A glutamine near the C-terminus of the target, a nonstructural protein from Microviridae sp., sits where the two chains of an antibody Fv meet, and both reach for it. All structures and outcomes here come from prediction, and none from experiment.

Target: MQKVICSVRDITANVYSNPFTSQNVQTAMRDFAHACRDEASQLFKNPEDFQLFQLGTFDDDLGVIVGSEPKLVANATQFSLSKGE

Starting Fv: VH: DVQLQESGPSLVKPSQTLSLTCSVTGDSNEDDFWSWIRKFPGNRLEYMGYVEYDGETYYNPSLKSRISITRDTSKNQYYLDLNSVTTEDTATYYCANFQLEYWGQGTLVTVSA VL: DIVLTQSPATLSVTPGNSVSLSCRASQSIYTSLHWYQQKSHESPRLLIKYDSDRASGIPSRFRGRGRGTRFRLSINSVETEDFGMYFCQQSGLQPATFGGGTKLEIK

The predicted pose of the binder on its target:
Amino acid sequence: MQKVICSVRDITANVYSNPFTSQNVQTAMRDFAHACRDEASQLFKNPEDFQLFQLGTFDDDLGVIVGSEPKLVANATQFSLSKGE
Amino acid sequence: DVQLQESGPSLVKPSQTLSLTCSVTGDSNEDDFWSWIRKFPGNRLEYMGYVEYDGETYYNPSLKSRISITRDTSKNQYYLDLNSVTTEDTATYYCANFQLEYWGQGTLVTVSA
Amino acid sequence: DIVLTQSPATLSVTPGNSVSLSCRASQSIYTSLHWYQQKSHESPRLLIKYDSDRASGIPSRFRGRGRGTRFRLSINSVETEDFGMYFCQQSGLQPATFGGGTKLEIK
Repeated sequence: MQKVICSVRDITANVYSNPFTSQNVQTAMRDFAHACRDEASQLFKNPEDFQLFQLGTFDDDLGVIVGSEPKLVANATQFSLSKGE
Repeated sequence: DVQLQESGPSLVKPSQTLSLTCSVTGDSNEDDFWSWIRKFPGNRLEYMGYVEYDGETYYNPSLKSRISITRDTSKNQYYLDLNSVTTEDTATYYCANFQLEYWGQGTLVTVSA
Repeated sequence: DIVLTQSPATLSVTPGNSVSLSCRASQSIYTSLHWYQQKSHESPRLLIKYDSDRASGIPSRFRGRGRGTRFRLSINSVETEDFGMYFCQQSGLQPATFGGGTKLEIK
């Protein structure tokens, strides 16, 4: 089964987090969105600084990682609560 | 690949509720987030909101409490309800995934007495 | 809300020539700017995401560039299938917003 390898980028520091796997891009976005709403997280506190990227794929049948150019999946600001709330 | 299809009435009277269904078929991911967008006469596009996998929603403040977006994961369907419509709600309505990569064909809804 | 201003409103071009379409944001959105094409009786088609990343299946003659508040879509050697409306869209701050569009038409 092919999984996605993702990372969270800190735009200001220009660094990527330790990579992690997700079943697919949508699952990674779901978990990222929940982290963006966690009041203790830096993603909640400074959403303009963080982005979710896909770095590649992982085949869990073959044990093969295939990297790619980082592809931007979502900005943390896309999951922030509405300011009109 | 993913296919989206909007359905619902093409004519709605003022003050009524506009209700549309988005049916998703193909290699869709039920974990995706689903959006509604509308295009007014004169080519103005408006992002209406989205619903997440777990039912959390975001609504454009311009629509305030008039809008409701819901989902039925067992049917792979997503719904738009827009209350108290006026003629200014006349538009082509599209459903799309969160990143706006896959769009339905759109359905024109006319609000007229 | 972030206002996106597209210019020109209409752009007439002879096939084979190159064009550049402009989108200006009312405040900085970093690279969170996307480009769509919409032909008559069709749904919007994503061309470029996040300023410069071409969507799957989009020809290399479409190129995006920009950062902050000023963004451009270039179409090198315009082909007849390229005529239609072009919209920019931002995802840097909710709610997502669209530009007013540029109509690309045959000269």

Numbering runs sequentially along each chain. The glutamine is target Q78. The heavy chain mainly covers the target helix bearing Q26, R30 and R37, while the light chain lies along the target strand from L72 to N75. Each step edits the template, meaning the best design so far.

The first step edits heavy-chain D to S at position 31 and F to L at position 98. Predicted affinity is essentially unchanged. S31 gives up the salt bridge to target R30, but heavy-chain D32 takes it over, which may compensate. L98 keeps target F79 and lets go of M29 and Q78. The starting design remains the template.

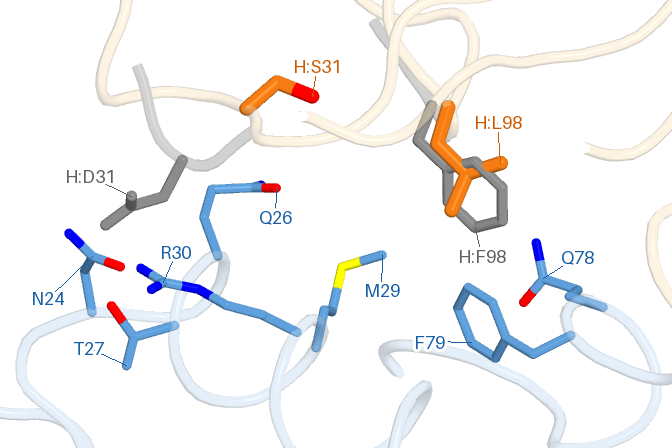
Heavy-chain D31S and F98L near target R30 and F79, with old side chains gray, new ones orange and target residues blue. Only one of the repeated predictions is pictured each time, with dashes for its possible hydrogen bonds; only those that persist from model to model count as bonds in the text.

Next come heavy-chain E to D at position 52, light-chain Y to R at position 30 and light-chain Q to L at position 94. The modelled interaction gets stronger. D52 preserves the salt bridge to target R37. Light-chain R30 still rests against target I11 and adds a hydrogen bond to the E48 backbone. L94 trades a hydrogen bond to the target Q78 backbone for packing against that residue. Credit cannot be divided, and all three edits enter the template.

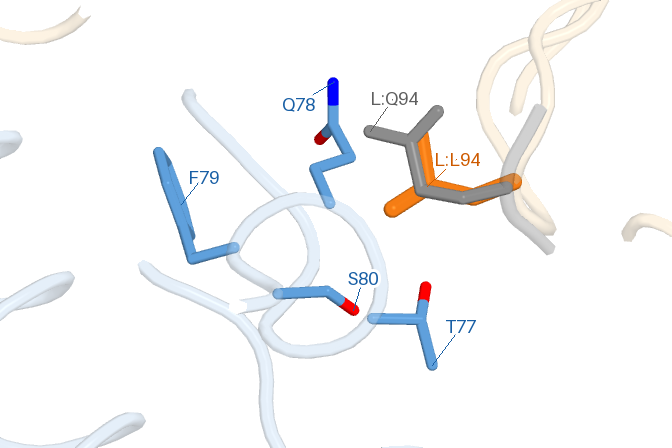
Light-chain Q94L beside target T77, Q78, F79 and S80.

The third step combines heavy-chain Y to F at position 53, heavy-chain E to I at position 56 and light-chain T to V at position 31. The calculation shows no real preference. Without its hydroxyl, F53 loses hydrogen bonds to target H34 and the R30 backbone but stays against both residues, suggesting those bonds are dispensable. The other two positions only graze the target, before and after. The template stands.

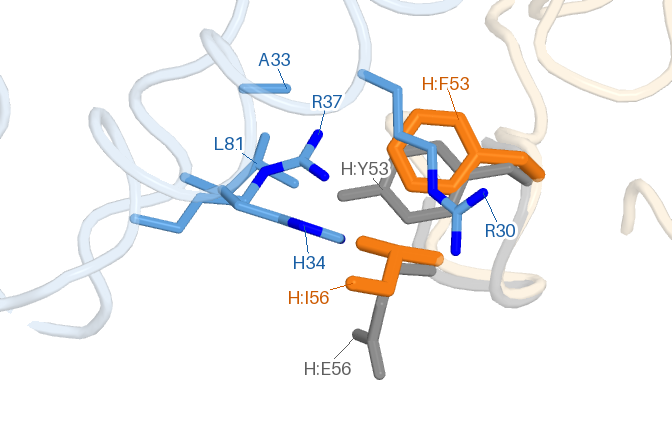
Heavy-chain Y53F and E56I with target R30, H34, R37 and L81.

Heavy-chain Y to F at position 53 returns, now with heavy-chain Q to H at position 99. The predicted effect is neutral. F53 again packs without hydrogen bonding. H99, whose ring can also donate a hydrogen bond, keeps the one to the target V73 backbone and adds contact with M29. Neither edit is kept.

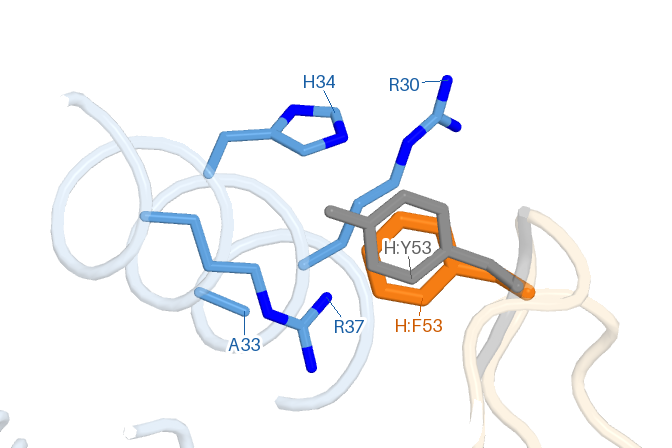
Heavy-chain Y53F facing target R30, A33 and H34.

Step five edits heavy-chain D to Q at position 32 and F to Y at position 98. Predicted affinity decreases sharply, and the variant cannot be placed reliably on the target. In the template, D32 lies against target Q26, and F98 nestles among M29, Q78 and F79. A hydroxyl may fit badly in that largely nonpolar spot, but losing the aspartate could matter too. Both edits are discarded.

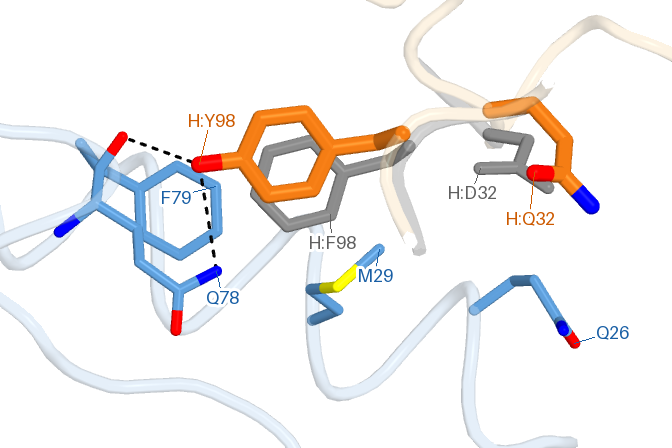
Heavy-chain D32Q and F98Y with target Q26, M29, Q78 and F79.

Three heavy-chain edits follow: N to T at position 29, D to E at position 31 and Y to K at position 53. The set is disfavored by the calculation. T29 loses the hydrogen bonds to target N24 and Q26. The longer E31 keeps the salt bridge to target R30 but leaves Q26 and T27. K53 finds no lasting partner, perhaps because its positive charge suits an arginine-bearing helix poorly. The template is retained.

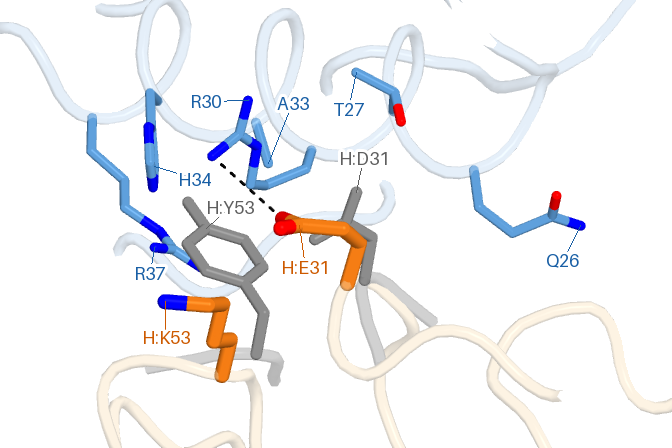
Heavy-chain D31E and Y53K along the target helix from Q26 to R37.

Step seven makes heavy-chain D to Q at position 31, heavy-chain Y to L at position 53 and light-chain R to Y at position 30. The modelled interaction gets weaker. Neutral Q31 loses the salt bridge to target R30, and this time no other acid steps in, a plausible cost. L53 holds target R30 but not H34, and light-chain Y30 loses target I11 and E48. None is carried forward.

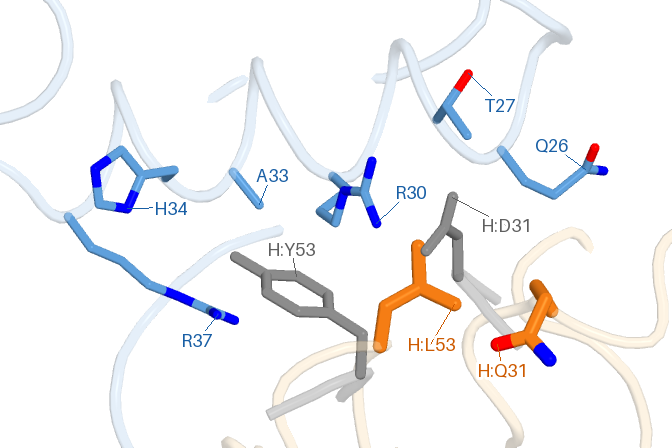
Heavy-chain D31Q and Y53L near target T27, R30 and H34.

Heavy-chain T to N at position 57 is then paired with light-chain S to E at position 32. The predicted effect is negative. E32 hydrogen bonds to target N75 just as serine does, and N57 gains a backbone hydrogen bond with target S82, so the contacts do not explain the loss. Confining a charge at the interface may be costly. The template stays.

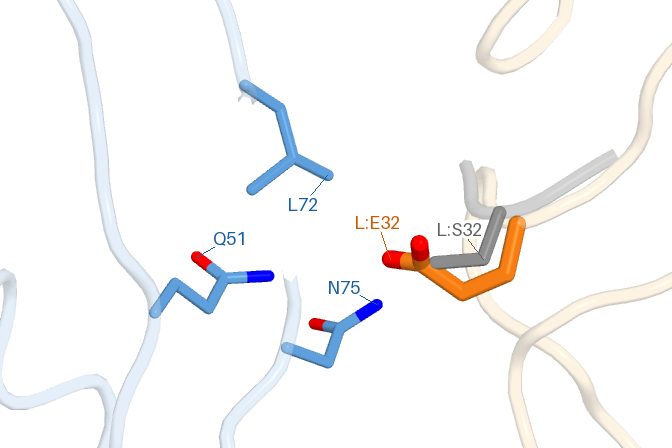
Light-chain S32E beside target Q51, L72 and N75.

Step nine edits heavy-chain Q to L at position 99 and light-chain R to M at position 30. Predicted affinity holds about level. Both nonpolar replacements surrender hydrogen bonds to the target backbone, at V73 and E48 respectively. L99 leans on target M29 instead, and M30 still covers target I11, so packing may suffice at these positions. The edits are set aside.

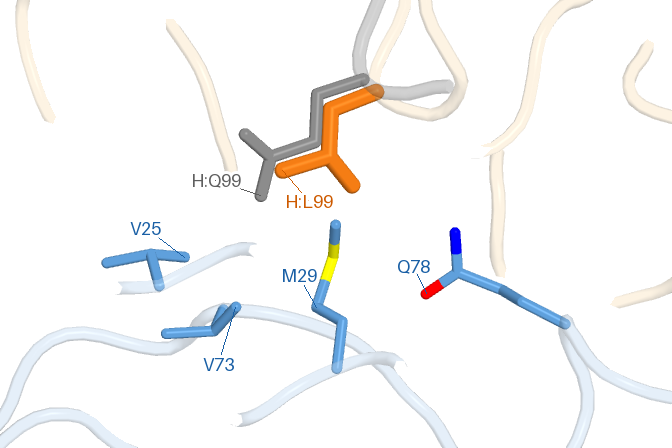
Heavy-chain Q99L among target V25, M29, V73 and Q78.

With heavy-chain F to L at position 98 and light-chain L to I at position 93, the modelled interaction is much the same. L98 again keeps only target F79, and I93 loses a marginal contact with target T77. Heavy-chain N29 also releases target N24 and Q26, so its hydrogen bonds appear expendable. Since position 98 tolerates leucine, nonpolar character may count for more than the ring. The template is unchanged.

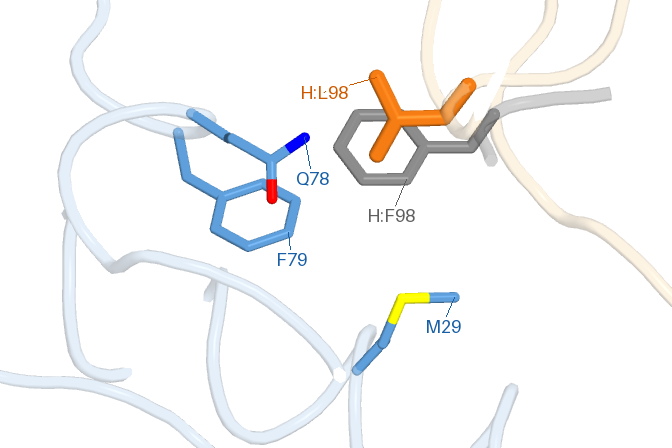
Heavy-chain F98L against target M29, Q78 and F79.

Step eleven brings heavy-chain F to Y at position 33 and Y to N at position 58. Predicted affinity decreases. Y33 stays against target F79 but loses A33, while N58 adds a hydrogen bond to the target S80 backbone where tyrosine has no steady partner. The new hydroxyl at position 33 may disturb a nonpolar patch, though this edit is not isolated. Both are dropped.

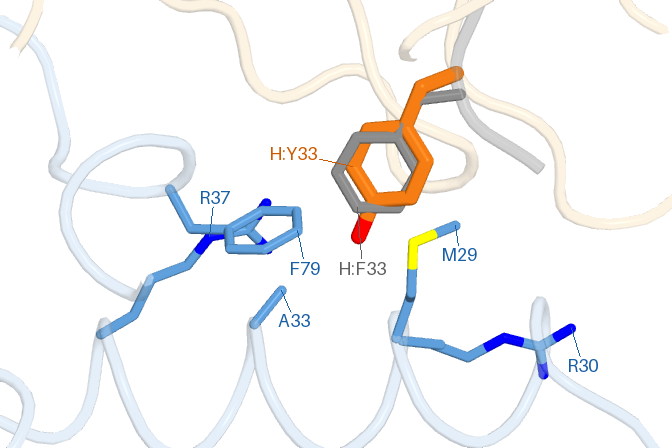
Heavy-chain F33Y near target A33 and F79.

Heavy-chain Y to V at position 53 comes with light-chain L to I at position 94. The predicted effect is negligible. Small V53 still meets target R30, while I94 only brushes target Q78 and its neighbors. Heavy-chain F33 gains contact with target M29 and R30, possibly offsetting the losses. The template carries on.

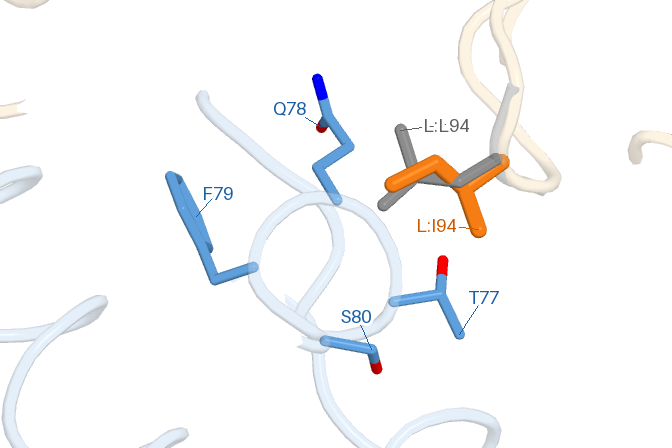
Light-chain L94I beside target T77, Q78 and S80.

Step thirteen edits light-chain S to Y at position 32 and S to R at position 91. The pair is favored by the calculation. Where serine only hydrogen bonds to target N75, Y32 spreads over L72 and N75 and hydrogen bonds to Q51. R91 keeps its backbone hydrogen bond to target N75, which does not depend on the side chain. Heavy-chain Q99 and light-chain Y50 gain hydrogen bonds to target Q78. The tyrosine's wider reach is a plausible cause, but the edits are inseparable here, and both join the template.

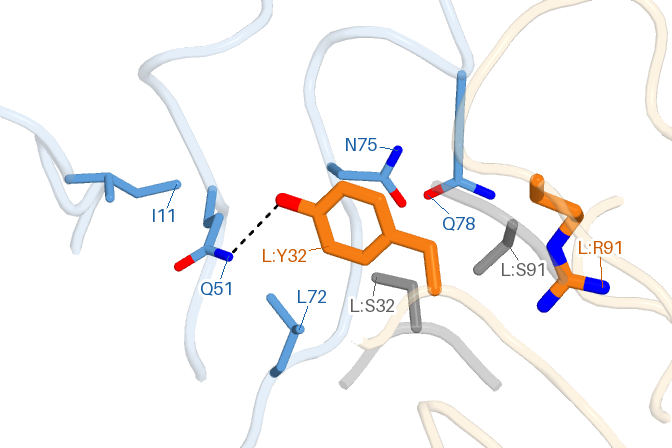
Light-chain S32Y and S91R with target Q51, L72, N75 and Q78.

Next are light-chain Y to D at position 32 and Y to Q at position 50. The modelled interaction gets much weaker. Both new residues still touch target L72, but D32 no longer reaches Q51, and Q50 loses V73, N75 and Q78. Broad aromatic faces probably cover this strand better than smaller polar groups do. The template keeps its tyrosines.

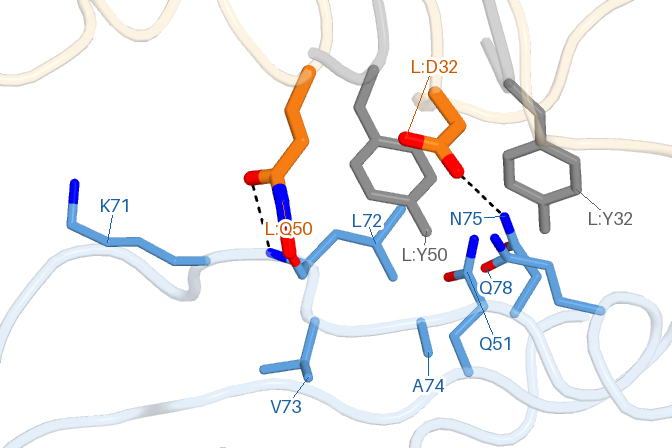
Light-chain Y32D and Y50Q along target L72 to N75, with Q51 and Q78.

Step fifteen makes heavy-chain D to E at position 52, restoring the starting residue, and E to N at position 56. Predicted affinity increases. E52 maintains the salt bridge to target R37. N56 gives up the one that E56 makes in this template, but lies against target R37 and K83 and hydrogen bonds to the G84 backbone. Heavy-chain D54 now pairs with R37, so the amide may extend the interface while other acids satisfy the charge. Both edits pass into the template.

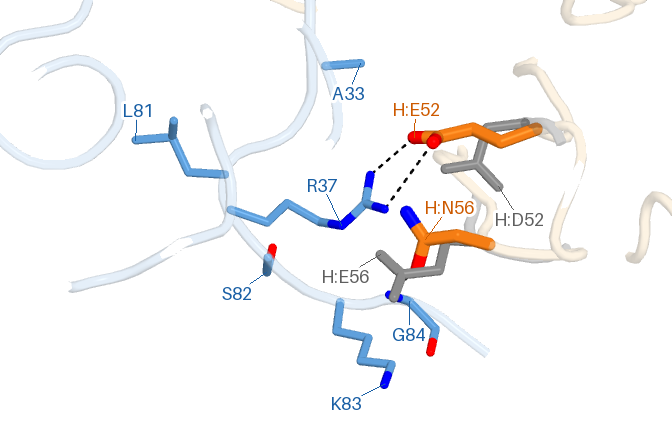
Heavy-chain D52E and E56N near target R37, K83 and G84.

Heavy-chain F to V at position 33 is then tried with heavy-chain D to N at position 54. The predicted effect is strongly negative, and no trustworthy binding arrangement emerges. In the template, F33 spans target R30, A33 and F79, and D54 forms a salt bridge with R37. Valine is probably too short for that span and asparagine lacks the charge, so either could be responsible. Neither is adopted.

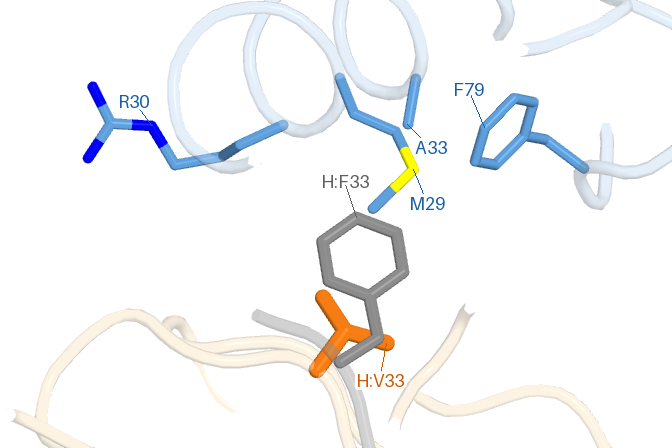
Heavy-chain F33V laid onto the template's pose, with target M29, R30, A33 and F79.

The best design overall is the template from step fifteen, with a confidently modelled interface and predicted affinity far above the start. It carries heavy-chain N56 and light-chain R30, Y32, R91 and L94.

Final Fv: VH: DVQLQESGPSLVKPSQTLSLTCSVTGDSNEDDFWSWIRKFPGNRLEYMGYVEYDGNTYYNPSLKSRISITRDTSKNQYYLDLNSVTTEDTATYYCANFQLEYWGQGTLVTVSA VL: DIVLTQSPATLSVTPGNSVSLSCRASQSIRTYLHWYQQKSHESPRLLIKYDSDRASGIPSRFRGRGRGTRFRLSINSVETEDFGMYFCQQRGLLPATFGGGTKLEIK

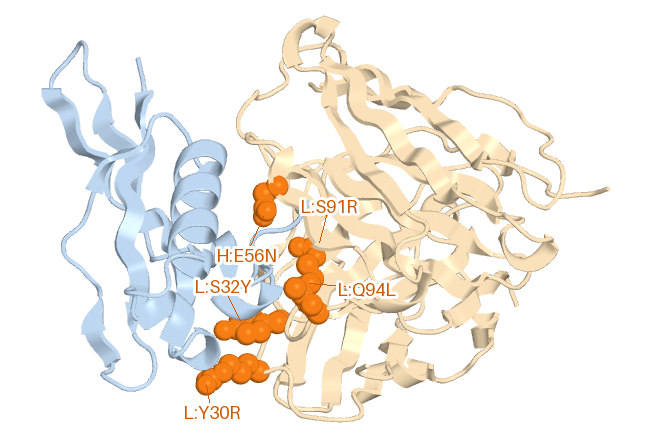
The final complex, with the target pale blue, the binder pale orange and side chains that differ from the start as orange spheres.

What does this target want? Because edits always come in groups, each preference is an inference. The predictions favor acids facing the helix arginines: heavy-chain D31 for target R30, and heavy-chain E52 and D54 for R37, with neutral N56 reaching toward target K83 and G84. Around target F79 they favor nonpolar side chains, phenylalanine at heavy-chain 33 and phenylalanine or leucine at heavy-chain 98. Along target L72 to N75 they favor tyrosines at light-chain 32 and 50, and the best design sets light-chain L94 against target Q78. Heavy-chain 53 accepts tyrosine, phenylalanine or valine, while heavy-chain 99 and light-chain 30 allow some variety.

The calculation disfavors designs with tyrosine at heavy-chain 33 or 98, valine at heavy-chain 33, lysine at heavy-chain 53, an acid at light-chain 32 or glutamine at light-chain 50. It also argues against removing an acid that faces a target arginine unless another can take its place.